Designing a minibinder for a Flavobacteriaceae outer membrane beta-barrel protein

A binder at this site has to cover a chemically mixed surface, where strands and loops set aromatic rings and small nonpolar side chains among hydroxyl groups and many carboxylates. Burying the nonpolar groups risks taking water away from the charged ones. The target is an outer membrane protein beta-barrel domain-containing protein from Flavobacteriaceae, and the binder is a helical minibinder of 69 residues. Every structure and outcome here is computed, and none is measured.

Target sequence: MFKKFLFFAILLTSMVTFGQEVRFGAQAGYLNMQDKATYDGTSVSENYSGFFVGALADFTLSESFHLQPSLNYGSVDDTSFLIIPVMAQYHIQESGFYVQAGPQGTISLEDTAEGFNSFGLDLGVGAGYQINENFFVEAKYAFEITNRYSGDGSDDIKSRINTLSVGLGYKF

Starting binder: WIARHVYKNYRQIALKRFAEIADGASDDEAQEFYRMLDELEQAFENGSPDMSDIFLDIMDYLDEVKAAQ

This is the structural model for those sequences.
Amino acid sequence: MFKKFLFFAILLTSMVTFGQEVRFGAQAGYLNMQDKATYDGTSVSENYSGFFVGALADFTLSESFHLQPSLNYGSVDDTSFLIIPVMAQYHIQESGFYVQAGPQGTISLEDTAEGFNSFGLDLGVGAGYQINENFFVEAKYAFEITNRYSGDGSDDIKSRINTLSVGLGYKF
Amino acid sequence: WIARHVYKNYRQIALKRFAEIADGASDDEAQEFYRMLDELEQAFENGSPDMSDIFLDIMDYLDEVKAAQ
Repeated sequence: MFKKFLFFAILLTSMVTFGQEVRFGAQAGYLNMQDKATYDGTSVSENYSGFFVGALADFTLSESFHLQPSLNYGSVDDTSFLIIPVMAQYHIQESGFYVQAGPQGTISLEDTAEGFNSFGLDLGVGAGYQINENFFVEAKYAFEITNRYSGDGSDDIKSRINTLSVGLGYKF
Repeated sequence: WIARHVYKNYRQIALKRFAEIADGASDDEAQEFYRMLDELEQAFENGSPDMSDIFLDIMDYLDEVKAAQ
């Protein structure tokens, strides 16, 4: 984990060094997490609401394509998460609108219960609007592709945490 | 928070599964089911590592009740 994070950080830093256009920013907004559990065809779910705050780096790769990693702290129902999306964005010509998709890591910052994974890998999709040169709004939905249950019985029961975020950001 | 969510998931799944067979279940079968749910709740409140095992026992019992119908 640490070596992969360090490699990713070095790669992003190198992109800035080699003249890649990058803008840093901050973002905050509404966060909803859905815990969906399924056993042998029976599904239940519950939603928890809260907020997120975080930082982003917006890498402009072409006239329309951006790559935007983010590091967000999220809190729902007094439970803290670290949320790390890496979104590929397609910005619709001069409209200010963009669509995005990419992987997301979601890490529970609380002690792990036995048989429950603190880390989840998600796939996210979303859309946003660049209000002006600095401010943007976006919404993102991410569904977990990993199972939060591990250990005994994991073949029979699945738990996935899906996220919905709606936020406002500022790019420097 | 995690243990509470695991417990809530187990409880809700068990309740949904029992509701599917409740019309054919005797009063004794329903009483045993609710006793097992109470056992699950006590395992959660006590922080017992047995909670997942109790859930699976509940699911096995409901399968037995359904098979007898």

Each variant changes the binder and is compared with the reference, the best design up to that point. The starting binder is the first reference.

The variant N9D/F55K comes out behind in the prediction. In the reference, binder Asn9 on helix 1 hydrogen-bonds to target Asp35 and rests against target Ala37, while binder Phe55 on helix 3 lies against target Tyr39. The variant cannot be placed reliably on the target. A carboxylate next to target Asp35 may be repelled, and lysine may be a poor substitute for the ring, but the two effects cannot be separated.

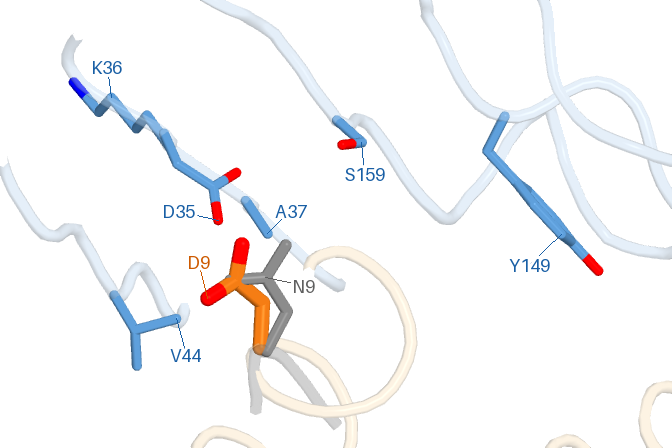
Binder change N9D, with the old side chain in gray, the new one in orange, and target residues including Asp35 and Ala37 in blue. Here and below, any dashes link polar atoms that lie close in one sampled model; the discussion ignores those that don't recur across predictions.

F55I/M59Y comes out about level, so the reference stays. Binder Phe55 and Met59 both originally contact target Tyr39. The new Tyr59 keeps that contact, whereas Ile55 only grazes target Ile157. Elsewhere, binder Ile2 and Tyr10 gain contacts as binder Gln12, Lys16 and Arg17 lose some, which may amount to an even trade.

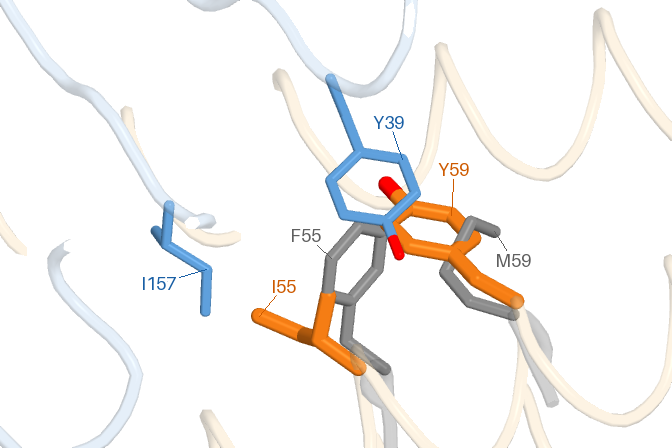
Binder changes F55I/M59Y beside target Tyr39 and Ile157.

With I13S/R17F, the design falls behind. Binder Ile13 normally nestles among target Ala37, Tyr39, Thr42 and Val44. Binder Arg17 lies along target Tyr39, forms a salt bridge with target Asp40, and hydrogen-bonds to the backbone of both and to target Thr42. No dependable complex is predicted for the variant. Serine probably covers the nonpolar patch poorly, and the phenylalanine side chain cannot make arginine's polar contacts.

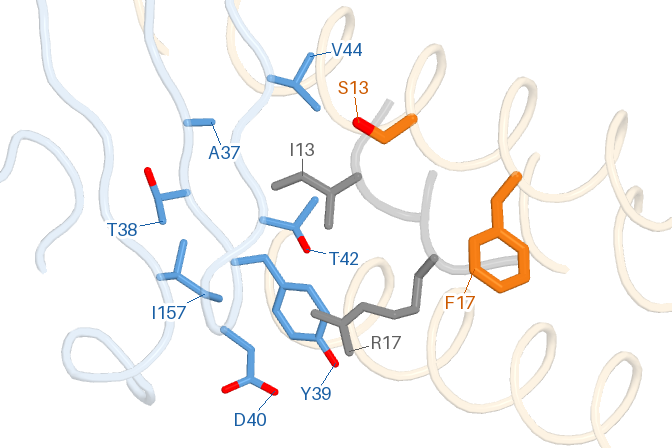
Binder changes I13S/R17F with target Ala37, Tyr39, Asp40, Thr42 and Val44.

The prediction puts R17K/F55H behind the reference. Both original binder residues touch target Tyr39, and the variant's placement is too uncertain to show what their replacements do. Lysine keeps the positive charge with fewer hydrogen-bond donors, and histidine is a smaller, more polar ring than phenylalanine. Together they may cover the tyrosine less well.

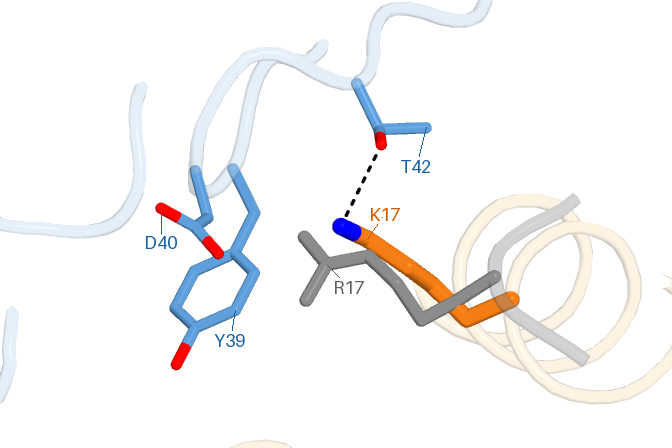
Binder change R17K near target Tyr39, Asp40 and Thr42.

I13A/F55Y also comes out behind, and its position on the target is unresolved. Alanine removes most of the side chain that binder Ile13 sets between target Ala37, Tyr39, Thr42 and Val44, while tyrosine adds a hydroxyl to the binder ring beside target Tyr39. Lost packing at position 13 is a plausible cause, though the hydroxyl could contribute.

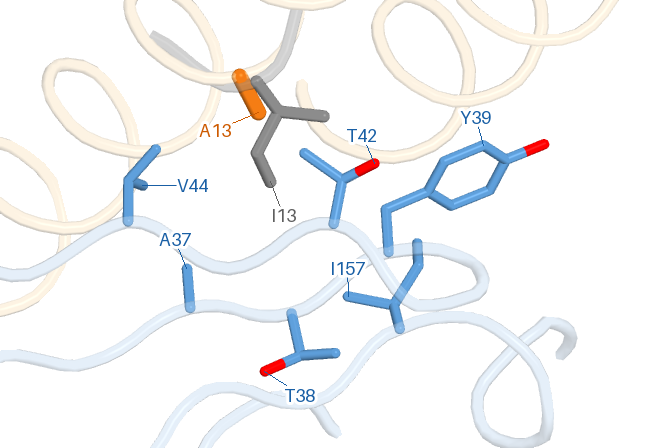
Binder change I13A among target Ala37, Tyr39, Thr42 and Val44.

For Y10Q/R17K, the prediction is roughly unchanged, and neither change is kept. Binder Tyr10 packs against target Ile157, which Gln10 only brushes. Binder Lys17 retains just a glancing contact with target Asp40 in place of the arginine's network. New packing by binder Ile2, Ala3 and Ser52, on target Arg148, Phe116 and Tyr149 respectively, may compensate. Lysine at position 17 can therefore be tolerated, which casts suspicion on F55H, or on the pairing, in R17K/F55H.

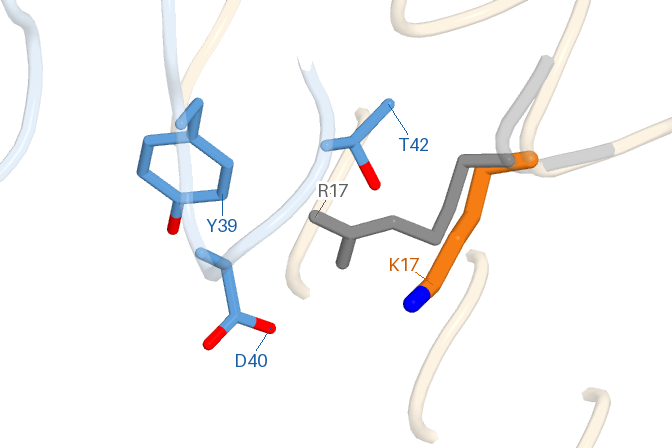
Target Tyr39, Asp40 and Thr42 around binder change R17K.

K16W/R17D lands behind the reference. Binder Lys16 ordinarily leans on target Thr42 and hydrogen-bonds to the backbone of target Ser43. The variant, which has no trustworthy modelled arrangement, removes both positive charges and puts a carboxylate at the position that paired with target Asp40. Charge repulsion is a reasonable inference, and the bulk of tryptophan may add to the difficulty.

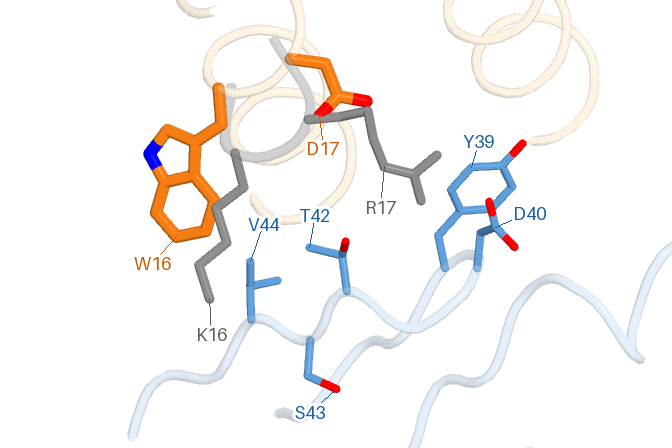
Binder changes K16W/R17D with target Asp40, Thr42 and Ser43.

Q12L/I13T comes out behind in the prediction. Binder Gln12 and Ile13 both meet target Val44 in the reference, but the new contacts cannot be read with confidence. Threonine keeps isoleucine's branching while being shorter and more polar, so it may suit the patch less well. Leucine at position 12 could share the blame.

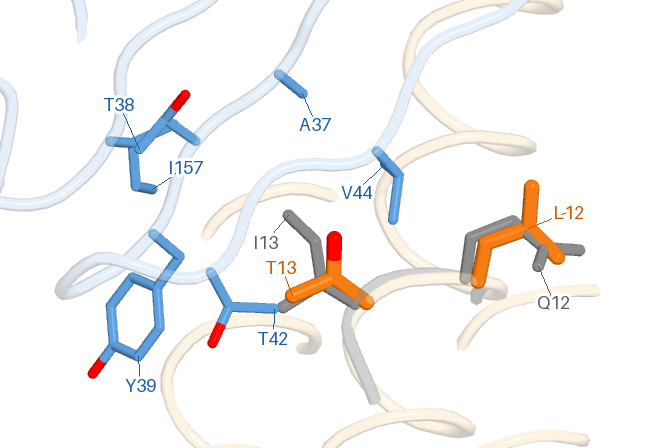
Binder changes Q12L/I13T beside target Ala37, Tyr39, Thr42 and Val44.

The pair I13E/R17M leaves the design behind the reference, with no well-defined complex. Glutamate brings a charge to where binder Ile13 covers target Ala37 and Val44, and methionine gives up the arginine's salt bridge with target Asp40. Burying a carboxylate without a partner is usually costly and may be part of the reason here.

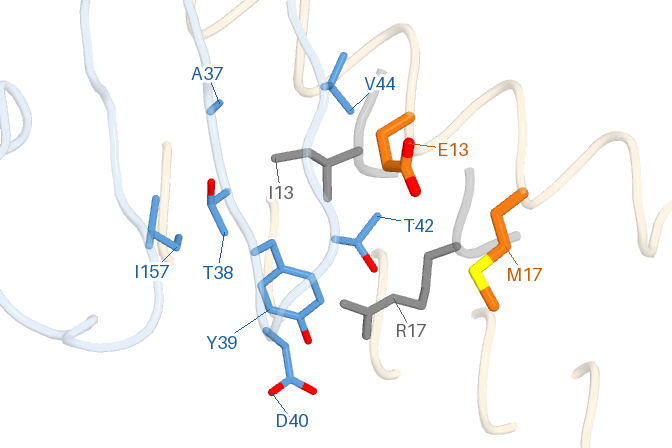
Binder changes I13E/R17M near target Ala37, Tyr39, Asp40 and Val44.

H5Y/Y10M finishes about even with the reference and is set aside. Binder His5 packs against target Tyr48 and hydrogen-bonds to it. Tyrosine preserves the packing and hydrogen-bonds to target Asp77 instead. Binder Met10 makes only marginal contact with target Ile157, again suggesting that the ring at position 10 is dispensable.

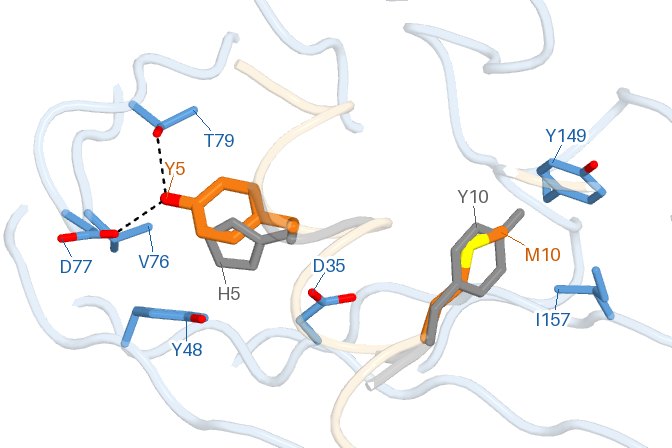
Binder changes H5Y/Y10M with target Tyr48, Asp77 and Ile157.

W1H/F55W makes little difference to the prediction, and the reference holds. Binder Trp1, in the opening loop, spreads across target Tyr48, Thr79, Phe81 and Ile161, whereas histidine merely skims target Thr79 and Asp111. The larger binder Trp55 keeps target Tyr39 and reaches target Ile157. Binder His5 moves its hydrogen bond from target Tyr48 to Asp77, and binder Ile2 leaves target Phe116. Extra packing on helix 3 may offset the losses in the loop.

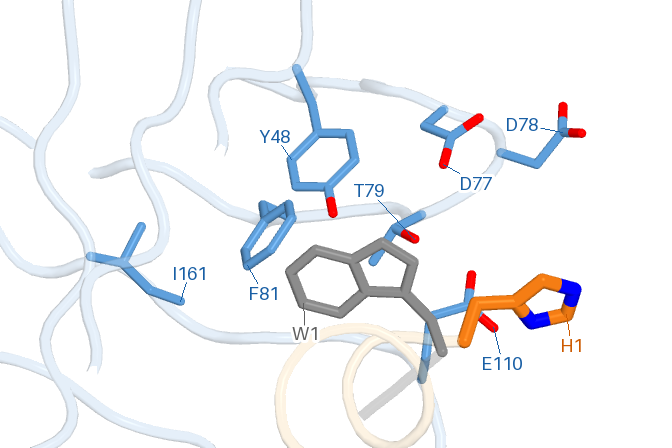
Binder change W1H among target Tyr48, Thr79, Phe81 and Ile161.

With K16E/R17A, the variant comes out behind. It replaces the binder side chains that contact target Tyr39, Asp40, Thr42 and Ser43, and no reliable placement emerges. As in K16W/R17D, two basic residues give way to an acidic and a neutral one, which supports the idea that negative charge is unwelcome near target Asp40.

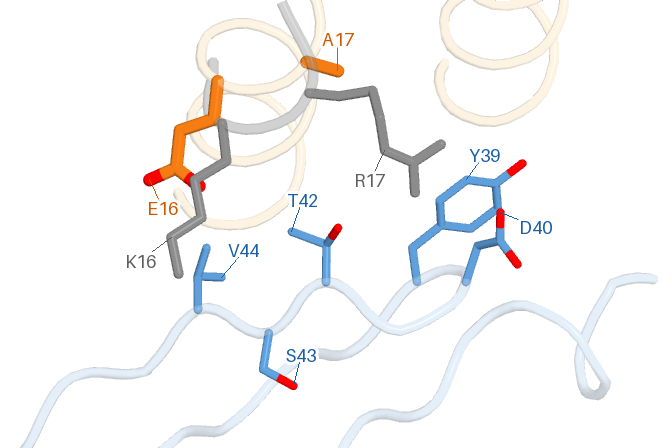
Binder changes K16E/R17A beside target Tyr39, Asp40, Thr42 and Ser43.

The prediction places W1F/H5V about level, so it is not carried forward. Binder Phe1 retains tryptophan's packing against target Tyr48, Thr79 and Phe81, exchanges target Ile161 for Val76, and hydrogen-bonds through its backbone to target Glu110. Binder Val5 loses histidine's hydrogen bond but sits against target Asp35 and Tyr48. Nonpolar coverage seems to be enough for these two side chains.

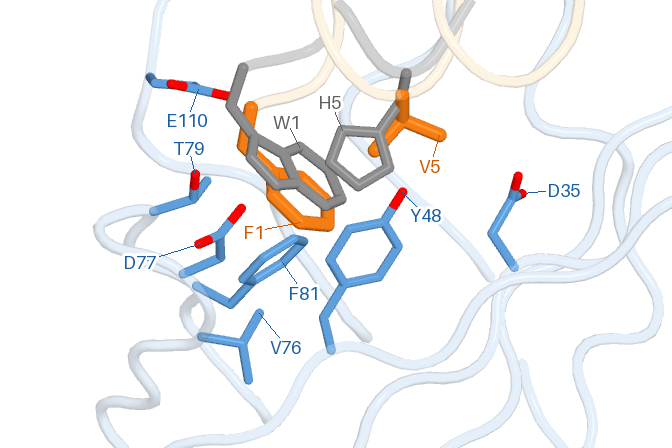
Binder changes W1F/H5V with target Asp35, Tyr48, Val76, Phe81 and Glu110.

R17T/F55L comes out neither clearly ahead nor behind, leaving the reference in place. Binder Thr17 loses the arginine's network and scarcely reaches target Thr42, and the packing at binder position 55 shifts from target Tyr39 to Ile157. Binder Lys16 also slips off target Thr42, but the first three binder residues gain contacts that may make up the difference. The salt bridge to target Asp40 is evidently not essential in the prediction.

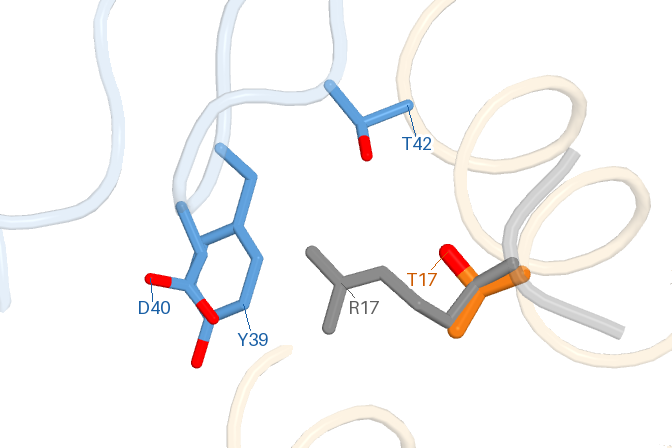
Binder change R17T near target Tyr39, Asp40 and Thr42.

I2N/M59D comes out far ahead in the prediction and becomes the reference. Binder Ile2 packs against target Ala113 and Phe116, whereas Asn2 only lightly touches target Thr79, Asp111, Thr112 and Ala113. Binder Asp59 keeps methionine's contact with target Tyr39 and adds a hydrogen bond to it. Binder Trp1 gains packing against target Asp35 and Val76 and a hydrogen bond to the former, while binder His5 loses its hydrogen bond to target Tyr48 and binder Arg17 its bond to the backbone of target Asp40. Asparagine may let the opening loop settle differently, but the contacts do not fully explain so large a gain, and neither change is tested alone.

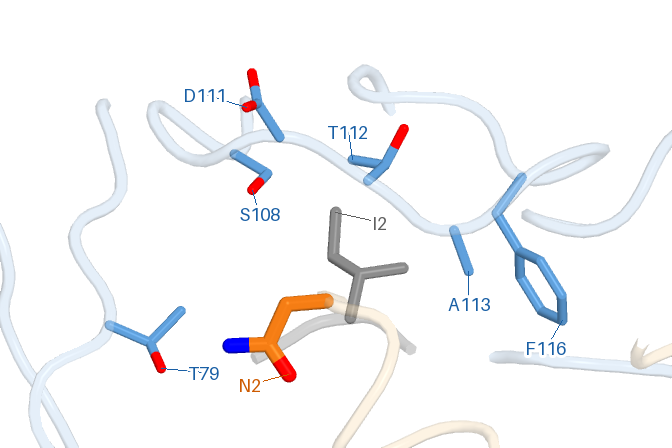
Binder change I2N with target Thr79, Asp111, Thr112, Ala113 and Phe116.

I13L/F55H falls far behind this new reference. Binder Leu13 touches the same target residues as isoleucine, plus Ser43. Binder Phe55, which now packs against target Tyr39 and Ile157, becomes a histidine that hardly engages either, and binder Arg17 loses its hydrogen bond to target Thr42. Poorer packing by histidine would fit both variants containing F55H. Leucine's different shape may also matter, since touching the same neighbors does not guarantee the same fit.

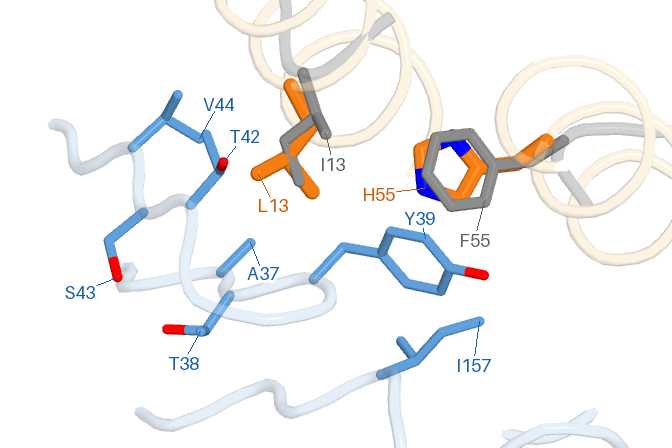
Binder changes I13L/F55H among target Ala37, Tyr39, Ser43, Val44 and Ile157.

Q12R/D59M comes out far ahead and takes over as the reference. Binder Gln12 only packs against target Val44. Arginine keeps that contact, hydrogen-bonds to the backbone of target Ser45 and forms a salt bridge with target Glu46, which binder Lys8 gives up. Binder position 59 returns to methionine, still against target Tyr39 but without the hydrogen bond. Binder Ile13 gains target Thr38, and binder Trp1 loses target Val76. Arginine's nonpolar stem and charged tip plausibly suit this strand, although its effect cannot be separated from that of the reversion.

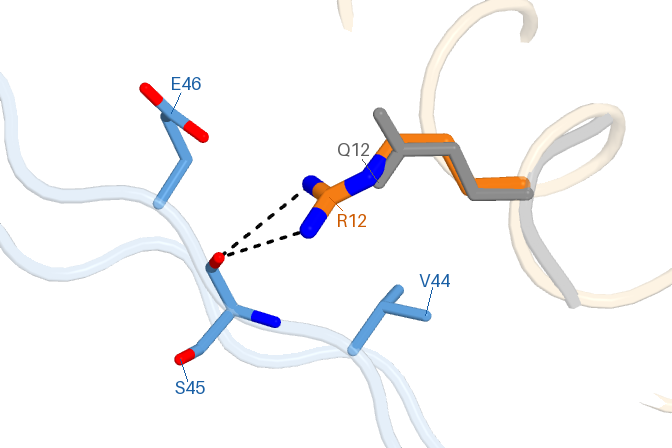
Binder change Q12R alongside target Val44, Ser45 and Glu46.

This last variant is the best overall. It differs from the starting binder only by I2N/Q12R, comes out far ahead of it in the prediction, and has a confidently modelled interface. Aspartate at position 59 is thus not needed for that advantage.

Final binder: WNARHVYKNYRRIALKRFAEIADGASDDEAQEFYRMLDELEQAFENGSPDMSDIFLDIMDYLDEVKAAQ

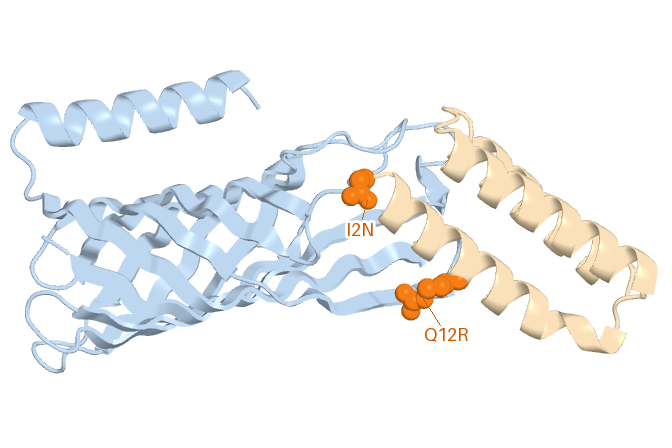
The whole final complex, with the target in pale blue, the binder in pale orange, and the side chains changed by I2N/Q12R as orange spheres.

The predictions favor a binder that lays nonpolar side chains on the target's strands and borders them with basic ones. On helix 1, they favor isoleucine at position 13, over target Ala37, Tyr39, Thr42 and Val44. Every variant replacing it comes out behind, though always with a second change. Around it, the favored design has binder Asn9 hydrogen-bonding to target Asp35, binder Arg12 reaching target Ser45 and Glu46, and binder Lys16 and Arg17 bonding to the target's backbone. Position 17 can also take lysine or threonine in some pairings.

In the opening loop, the predictions favor asparagine at position 2, in the combinations tried, beside an aromatic residue at position 1 that covers target Tyr48 and Phe81. On helix 3, they favor a nonpolar side chain at position 55, against target Tyr39 or Ile157, and one at position 59 that stays in contact with that tyrosine. Binder positions 1, 5 and 10 tolerate some variety. The choices to avoid, judging from paired changes, are acidic residues at positions 9, 13, 16 and 17, small or polar residues and possibly even leucine at 13, and histidine or lysine at 55.